# Refining a nanobody against an MSS4 homolog

A tyrosine on a helix marks this site on the guanine nucleotide exchange factor MSS4 homolog from Hymenoptera. Around it lie nonpolar side chains, loops bearing acidic residues, and a lysine on a strand.

Target sequence: MSTNIIELKKDTEGKNKDKIYCSFCPSKMLNAGAARLINMDFALPYIHSKAEDKANQSETISAYWLIEDMYTFENIGVSHTVGNVKYLACADCERGPVGWHDLSTKKSYVASCRVKYE

Starting nanobody: EVQLVESGGGLVQPGGSLRLSCAASGFTVSSSFMHWVRQAPGKGLEWIGRIRKDGRTNYAPSLKSLVTISRDNSKNTLYLQMNSLRAEDTATYYCVRGLFFNGPDPDSHWGQGTTVTVSS

Structure prediction before any mutation:
């Protein structure tokens, strides 16, 4: 989702207008108003649907939903730790990464282009 | 500060039932994912199940018919009901506050544990 389109997903306070769901299953991750849109670059591994030579590939994503308190999530899973980061995945279908969690700041970031809005 | 205190463990005979309690302070149990996890002597951590904020529960498939997780929000307390206990259910049982839907994470908030011994 382009940065311009994602700006239409936030309210006047910068929070998500819509509920945020897993892209692959009906799992609700966040209620409306639960996260704040932030522009920052972070390289997130691709969600791979098959085993390929691209297993370690990442893409830089520039727009994230910031969650200050992990307990704000309705449903989320933490898959594994790499350095100071835990990757986030859907709690129900386990697909991910949909975002990342910073162990130093205790803040969580959900990639705006890896979720569904309703 | 978050605190979790498990109780209700002890010695039970095979085939018996037991209800464990977890008293929480420093947060409201209904505002978090809450889990039960156990560790048998010399074994790794085994996730038993969870209760979500909305009250939906999920269990490890092997335990689904044997356990029930519930809570009493007025007492800020989480429960684990265990039925048809077997020797392999001997373990230390932990109450955990965390977001890890698919298993335990040592970095979550944990209680001290309560020990259940199933022996004739």
């Amino acid at each position: 989702m382009s940065t311009n389109i994602i700006e239409l997903k936030k309210d006047t306070e910068g929070k998500n207008k819509d509920k945020i769901y897993c892209s692959f299953c009906p799992s609700k991750m966040l209620n409306a108003g639960a996260a704040r849109l932030i522009n920052m670059d972070f390289a997130l591994p691709y969600i791979h649907s098959k085993a390929e030579d691209k297993a370690n590939q990442s893409e830089t994503i520039s727009a994230y939903w910031l969650i200050e308190d992990m307990y704000t999530f309705e449903n989320i899973g933490v898959s594994h730790t790499v350095g100071n980061v835990k990757y986030l995945a859907c709690a129900d279908c386990e697909r991910g990464p949909v975002g990342w969690h910073d162990l130093s700041t205790k803040k969580s970031y959900v990639a705006s282009c890896r979720v569904k809005y309703e | 500060e978050v605190q979790l205190v498990e109780s209700g463990g002890g010695l039970v005979q095979p085939g018996g039932s037991l209800r464990l309690s977890c008293a929480a302070s420093g947060f409201t149990v209904s505002s978090s994912f809450m889990h039960w996890v156990r560790q048998a002597p010399g074994k790794g951590l085994e996730w038993i199940g969870r209760i979500r904020k909305d009250g939906r529960t999920n269990y490890a498939p092997s335990l689904k018919s044997l356990v029930t997780i519930s809570r009493d929000n007025s007492k800020n307390t989480l429960y684990l009901q265990m039925n048809s206990l077997r020797a392999e259910d001997t373990a230390t049982y932990y109450c955990v506050r965390g977001l890890f839907f698919n298993g335990p994470d040592p970095d979550s908030h944990w209680g001290q544990g309560t020990t259940v011994t199933v022996s004739s």

All structures and binding changes here are computational predictions, not experimental observations. Numbering is sequential along each chain, not by an antibody scheme. Each step makes replacements in the reference, the best nanobody so far.

## Step 1: Ser31Glu + Leu99Phe

Ser31, in the binding loop CDR1, grazes that target tyrosine, Tyr71. Leu99 in CDR3 rests against target Met70, Tyr71 and Ile76. Predicted binding is essentially unaffected by the pair, so the reference stays.

Glu31 remains peripheral, while Phe99 adds packing and a backbone hydrogen bond with target Val78. Extra contacts need not mean a better design.

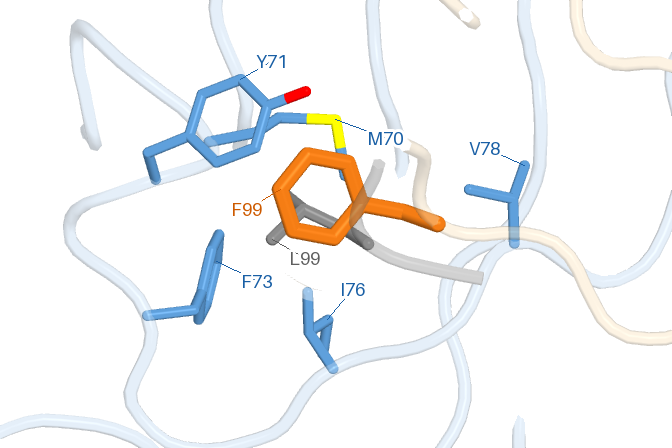
Leu99Phe beside target Met70, Tyr71, Ile76 and Val78, with the old side chain gray, the new one orange and target residues blue. The close-ups each come from a single predicted structure, whose polar contacts are dashed; the text goes by what most predictions agree on, which may be fewer bonds.

## Step 2: Arg97Lys

Arg97 in CDR3 lies against target Tyr71. The model says lysine likely diminishes binding.

Lys97 cannot be placed reliably. The charge is retained, so arginine's flat guanidinium group may be what suits the aromatic ring.

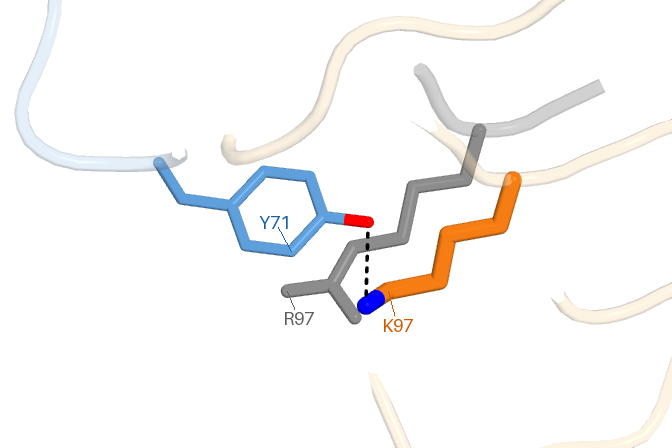
Arg97Lys beside target Tyr71.

## Step 3: Phe33Trp

Phe33 in CDR1 contacts the target loop at Glu74 and Asn75. With tryptophan, predicted affinity rises, and this variant becomes the reference.

Trp33 meets target Ala91, while binder Lys53 and Phe101 gain packing against target Glu74 and Cys90, respectively. The larger ring plausibly fills the space between target loops better.

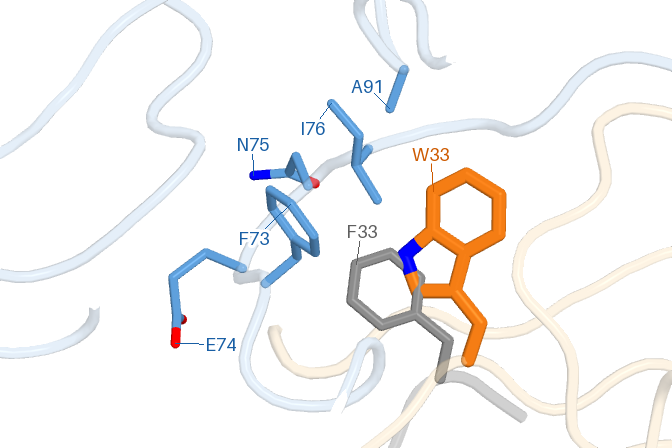
Phe33Trp near target Glu74, Asn75 and Ala91.

## Step 4: Arg52Trp + Arg97Trp

Arg52 in CDR2 hydrogen-bonds to target Asn75 and forms a salt bridge with Asp92. Arg97 has packing and a backbone hydrogen bond with target Tyr71. The variant is predicted to associate far less readily than the reference.

Neither tryptophan has a dependable modelled position. Lost charge or excess bulk could be responsible, at either site.

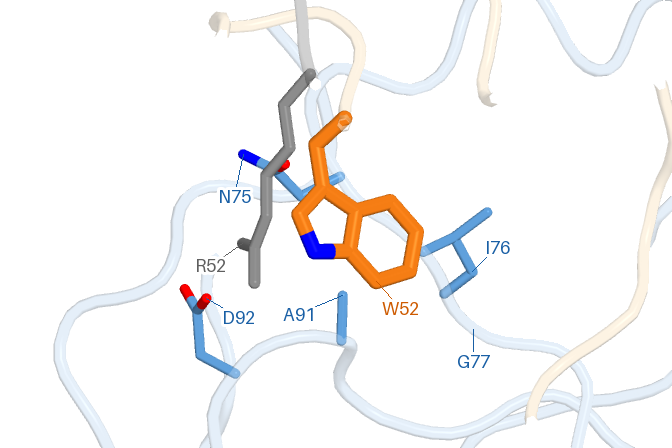
Arg52Trp near target Asn75, Ala91 and Asp92.

## Step 5: Asp105Asn

Asp105 in CDR3 forms a salt bridge with target Lys86. With asparagine, the modelled interaction is weakened.

Asn105 still touches Lys86 but cannot pair with its charge. That probably costs more than binder Asp107 recovers through a new salt bridge to target Lys106.

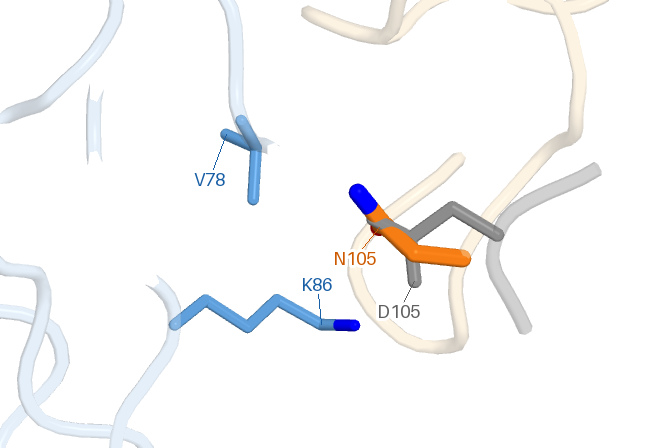
Asp105Asn near target Val78 and Lys86.

## Step 6: Leu99Tyr

Leu99 sits against target Met70, Tyr71 and Ile76, and now shares a backbone hydrogen bond with Val78. Predicted binding is enhanced by tyrosine, which joins Trp33 in the reference.

Tyr99 keeps those contacts, leans on target Phe73 and hydrogen-bonds to its backbone. Binder His109 also gains a hydrogen bond to target Tyr71. The hydroxyl may supply what phenylalanine lacked in step 1, although that design also differed elsewhere.

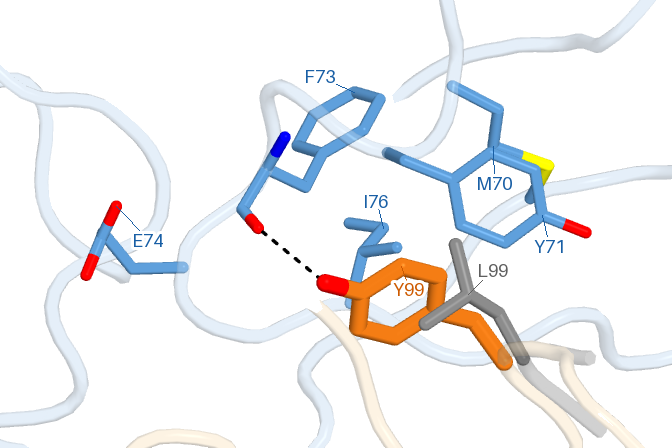
Leu99Tyr among target Met70, Tyr71, Phe73 and Ile76.

## Step 7: Lys53Thr

Lys53 in CDR2 hydrogen-bonds to the target backbone at Tyr71 and Phe73 and forms a salt bridge with Glu74. According to the model, threonine likely diminishes binding greatly.

Thr53 manages only a hydrogen bond to the Glu74 backbone. A short, neutral side chain apparently cannot replace lysine's network.

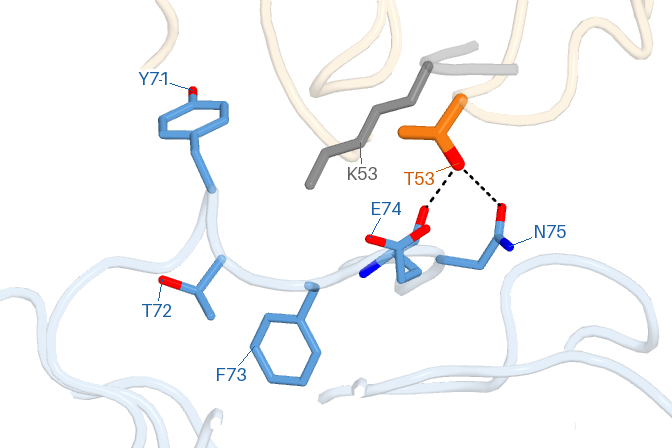
Lys53Thr near target Tyr71, Phe73 and Glu74.

## Step 8: Ser31Lys + Asp105Tyr

Ser31 brushes target Tyr71, and Asp105 pairs with target Lys86. With these replacements, computed affinity falls sharply.

Neither new residue holds a lasting contact, and binder Asp107 also loses its bridge to Lys86, pairing with target Lys106 instead. Leaving Lys86 unpaired is a likely cause, consistent with step 5, though Lys31 may contribute.

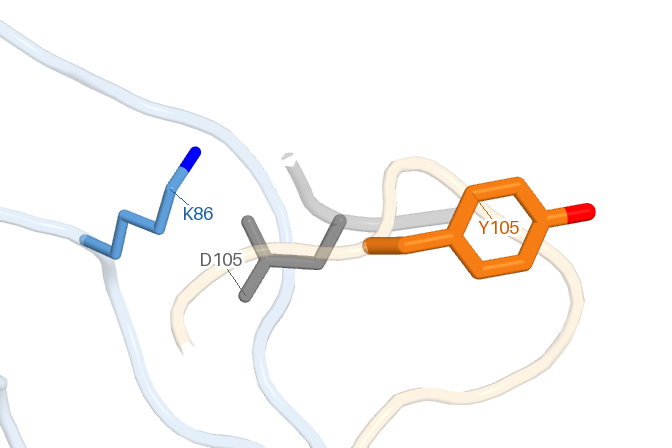
Asp105Tyr beside target Lys86.

## Step 9: Asn58Asp + Phe101Leu

Asn58 in CDR2 has no persistent target contact. Phe101 in CDR3 spreads across target Gly77 to Ser79, Ala89 to Ala91, and Glu94. The variant is expected to associate more readily, and both replacements enter the reference.

Asp58 still has no stable partner, while Leu101 touches just Gly77, Ala91 and Glu94. These contacts do not explain the gain, and neither replacement can be credited alone.

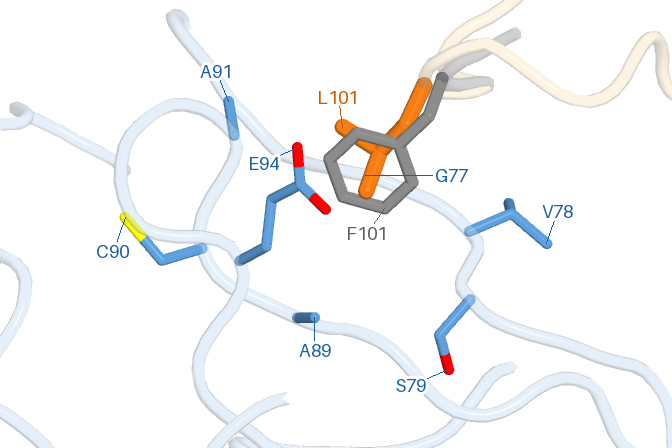
Phe101Leu near target Gly77, Ala91 and Glu94.

## Step 10: Lys53Arg

Lys53 links target Glu74 with the backbone of Tyr71 and Phe73. In the arginine variant, the predicted interaction is greatly weakened.

Arg53 keeps the salt bridge but trades the Tyr71 bond for one to Thr72, and binder Leu101 loses target Glu94. These shifts seem small for such a penalty; perhaps the site fits only lysine's compact tip.

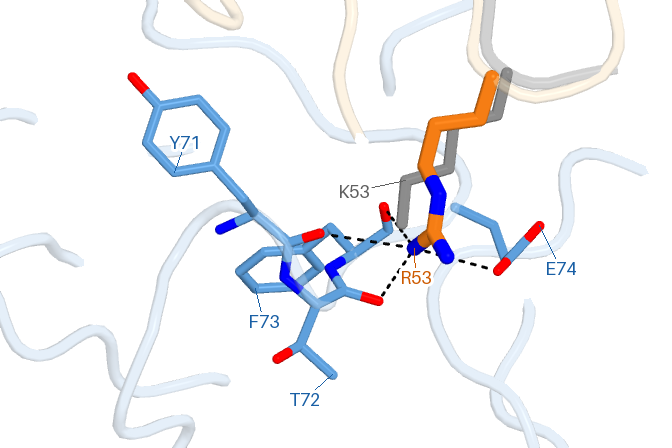
Lys53Arg near target Tyr71, Thr72, Phe73 and Glu74.

## Step 11: Tyr99Glu

Tyr99 nestles among target Met70, Tyr71, Phe73 and Ile76. Computed binding is severely diminished by glutamate.

Glu99 retains only Met70 and Tyr71, and the hydrogen bonds to Phe73 and Val78 disappear. This largely nonpolar patch probably compensates poorly for stripping water from a carboxylate.

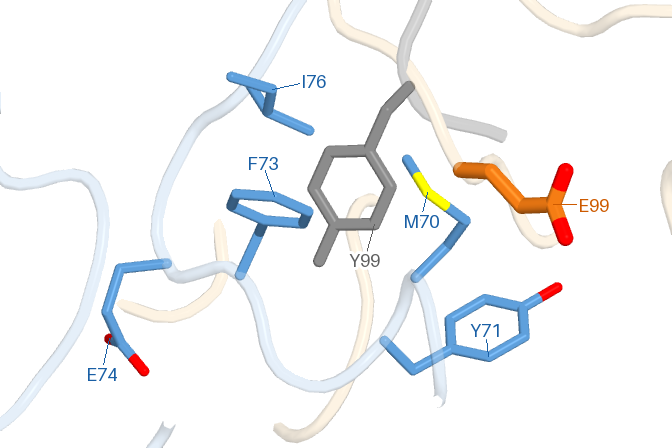
Tyr99Glu among target Met70, Tyr71, Phe73 and Ile76.

## Step 12: Trp33Thr

Trp33 now contacts target Asn75 and Ala91 and hydrogen-bonds to the Glu74 backbone. The model suggests that threonine diminishes binding.

Thr33 holds no consistent contact, presumably because it is too short to span the loops. This agrees with step 3, where the larger ring is favored.

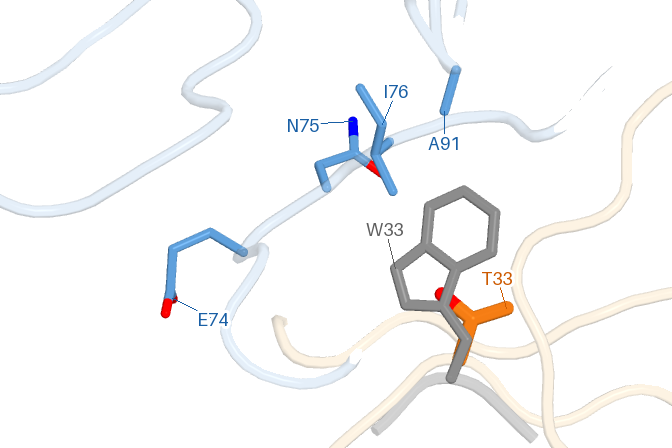
Trp33Thr near target Glu74, Asn75 and Ala91.

## Step 13: Tyr99Phe + Leu101Gly

Tyr99 occupies the nonpolar patch and bonds to target Phe73 and Val78, while Leu101 covers target Gly77, Ala91 and Glu94. With this pair, predicted affinity falls steeply.

Phe99 touches only Met70 and Tyr71, and Gly101 makes just a backbone hydrogen bond with target Ile76. Binder Phe100 gains contacts as Asp107 loses target Lys86. CDR3 appears to rearrange, whether from the missing hydroxyl, glycine's flexibility or both.

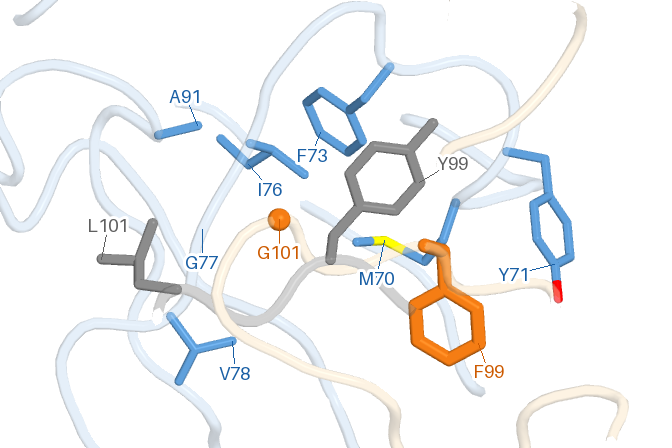
Tyr99Phe + Leu101Gly near target Met70, Tyr71, Phe73, Ile76 and Ala91.

## Step 14: Arg52Asn

Arg52 engages both Asn75 and Asp92 on the target. The asparagine variant is predicted to associate much less readily than the reference.

Asn52 scarcely reaches Asn75, and the salt bridge is gone. Both length and charge may matter.

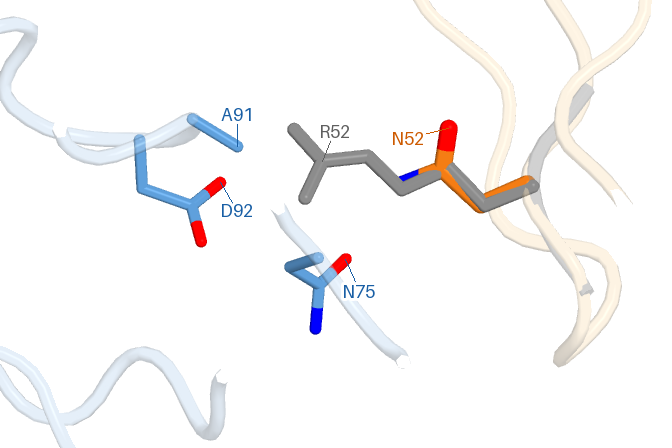
Arg52Asn near target Asn75, Ala91 and Asp92.

## Step 15: Arg52Lys

Arg52, the link between target Asn75 and Asp92, now gives way to another positive residue. The computed interaction is greatly weakened.

Lys52 keeps the salt bridge but misses Asn75, and binder Trp33 loses target Glu74 and Asn75. Charge alone seems insufficient, since arginine's branched tip can serve both partners.

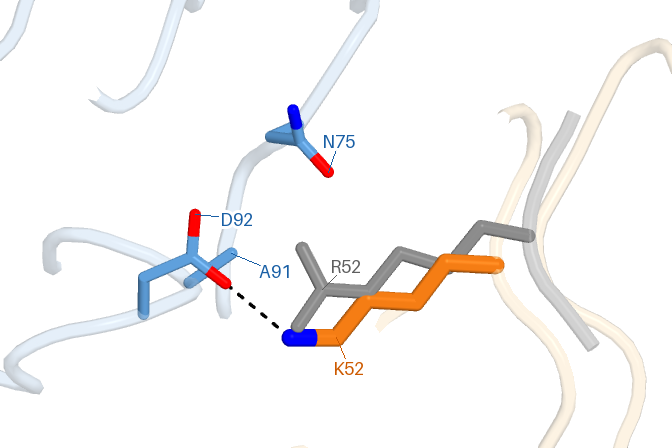
Arg52Lys near target Asn75, Ala91 and Asp92.

## Step 16: Ser31Ile + Arg50Lys

Ser31 skims target Tyr71, and Arg50 in CDR2 only just reaches target Ala91. Predicted binding is diminished by the pair.

Ile31 stays marginal and Lys50 finds no regular partner, while binder Ser32 and His109 lose contacts with Tyr71. The harm may be indirect and could come from either replacement.

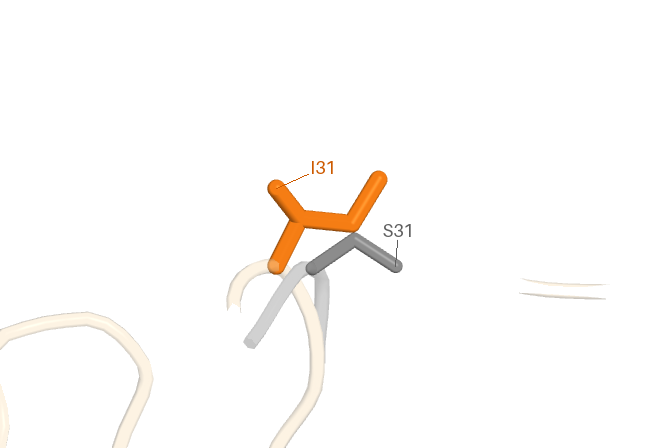
Ser31Ile, with no target residue close enough to draw.

## Step 17: Arg97Gly

Arg97 rests on target Tyr71. In the model, glycine likely diminishes binding by a wide margin.

Gly97 hardly meets the ring, and binder Leu101 loses target Glu94. Together with step 2, this suggests that arginine's packing matters even without a salt bridge.

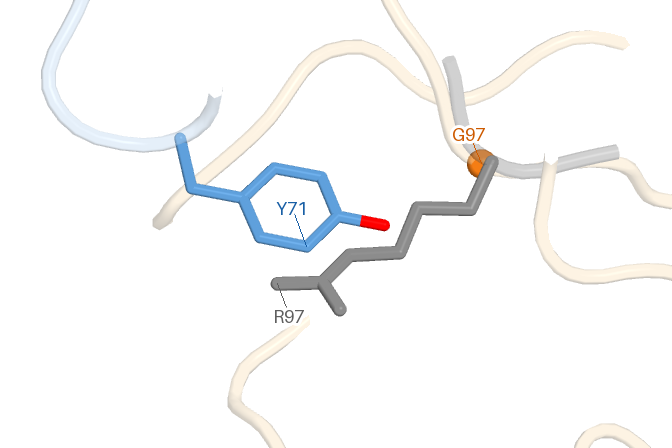
Arg97Gly beside target Tyr71.

## What this target wants

The best design comes from step 9 and carries Phe33Trp + Asn58Asp + Leu99Tyr + Phe101Leu. It is predicted to bind far better than the starting nanobody, with a confidently modelled interface.

Final sequence: EVQLVESGGGLVQPGGSLRLSCAASGFTVSSSWMHWVRQAPGKGLEWIGRIRKDGRTDYAPSLKSLVTISRDNSKNTLYLQMNSLRAEDTATYYCVRGYFLNGPDPDSHWGQGTTVTVSS

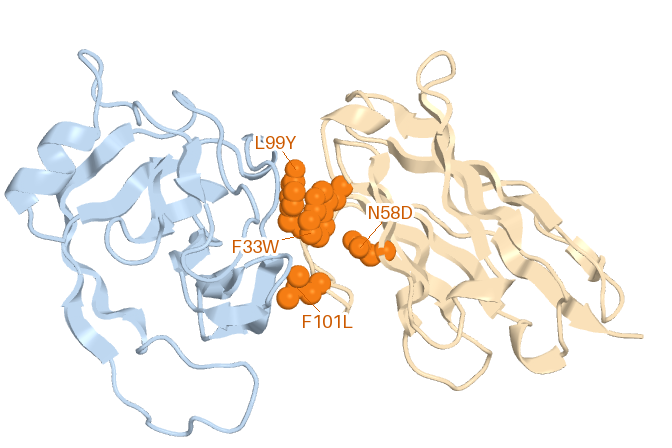
The final complex, with the target pale blue, the binder pale orange and side chains that differ from the start as orange spheres.

The predictions favor aromatic binder residues that also donate hydrogen bonds: Trp33 between the target loops, and Tyr99 in the patch around target Tyr71. Binder Asp58 and Leu101 are supported only as a pair.

They also favor specific charged side chains on the binder: Arg52 for target Asn75 and Asp92, Lys53 for target Glu74 and the nearby backbone, Arg97 against target Tyr71, and Asp105, alongside Asp107, facing target Lys86. They argue against shrinking these anchors, neutralizing binder position 105, placing an acid at 99, or treating lysine and arginine as interchangeable.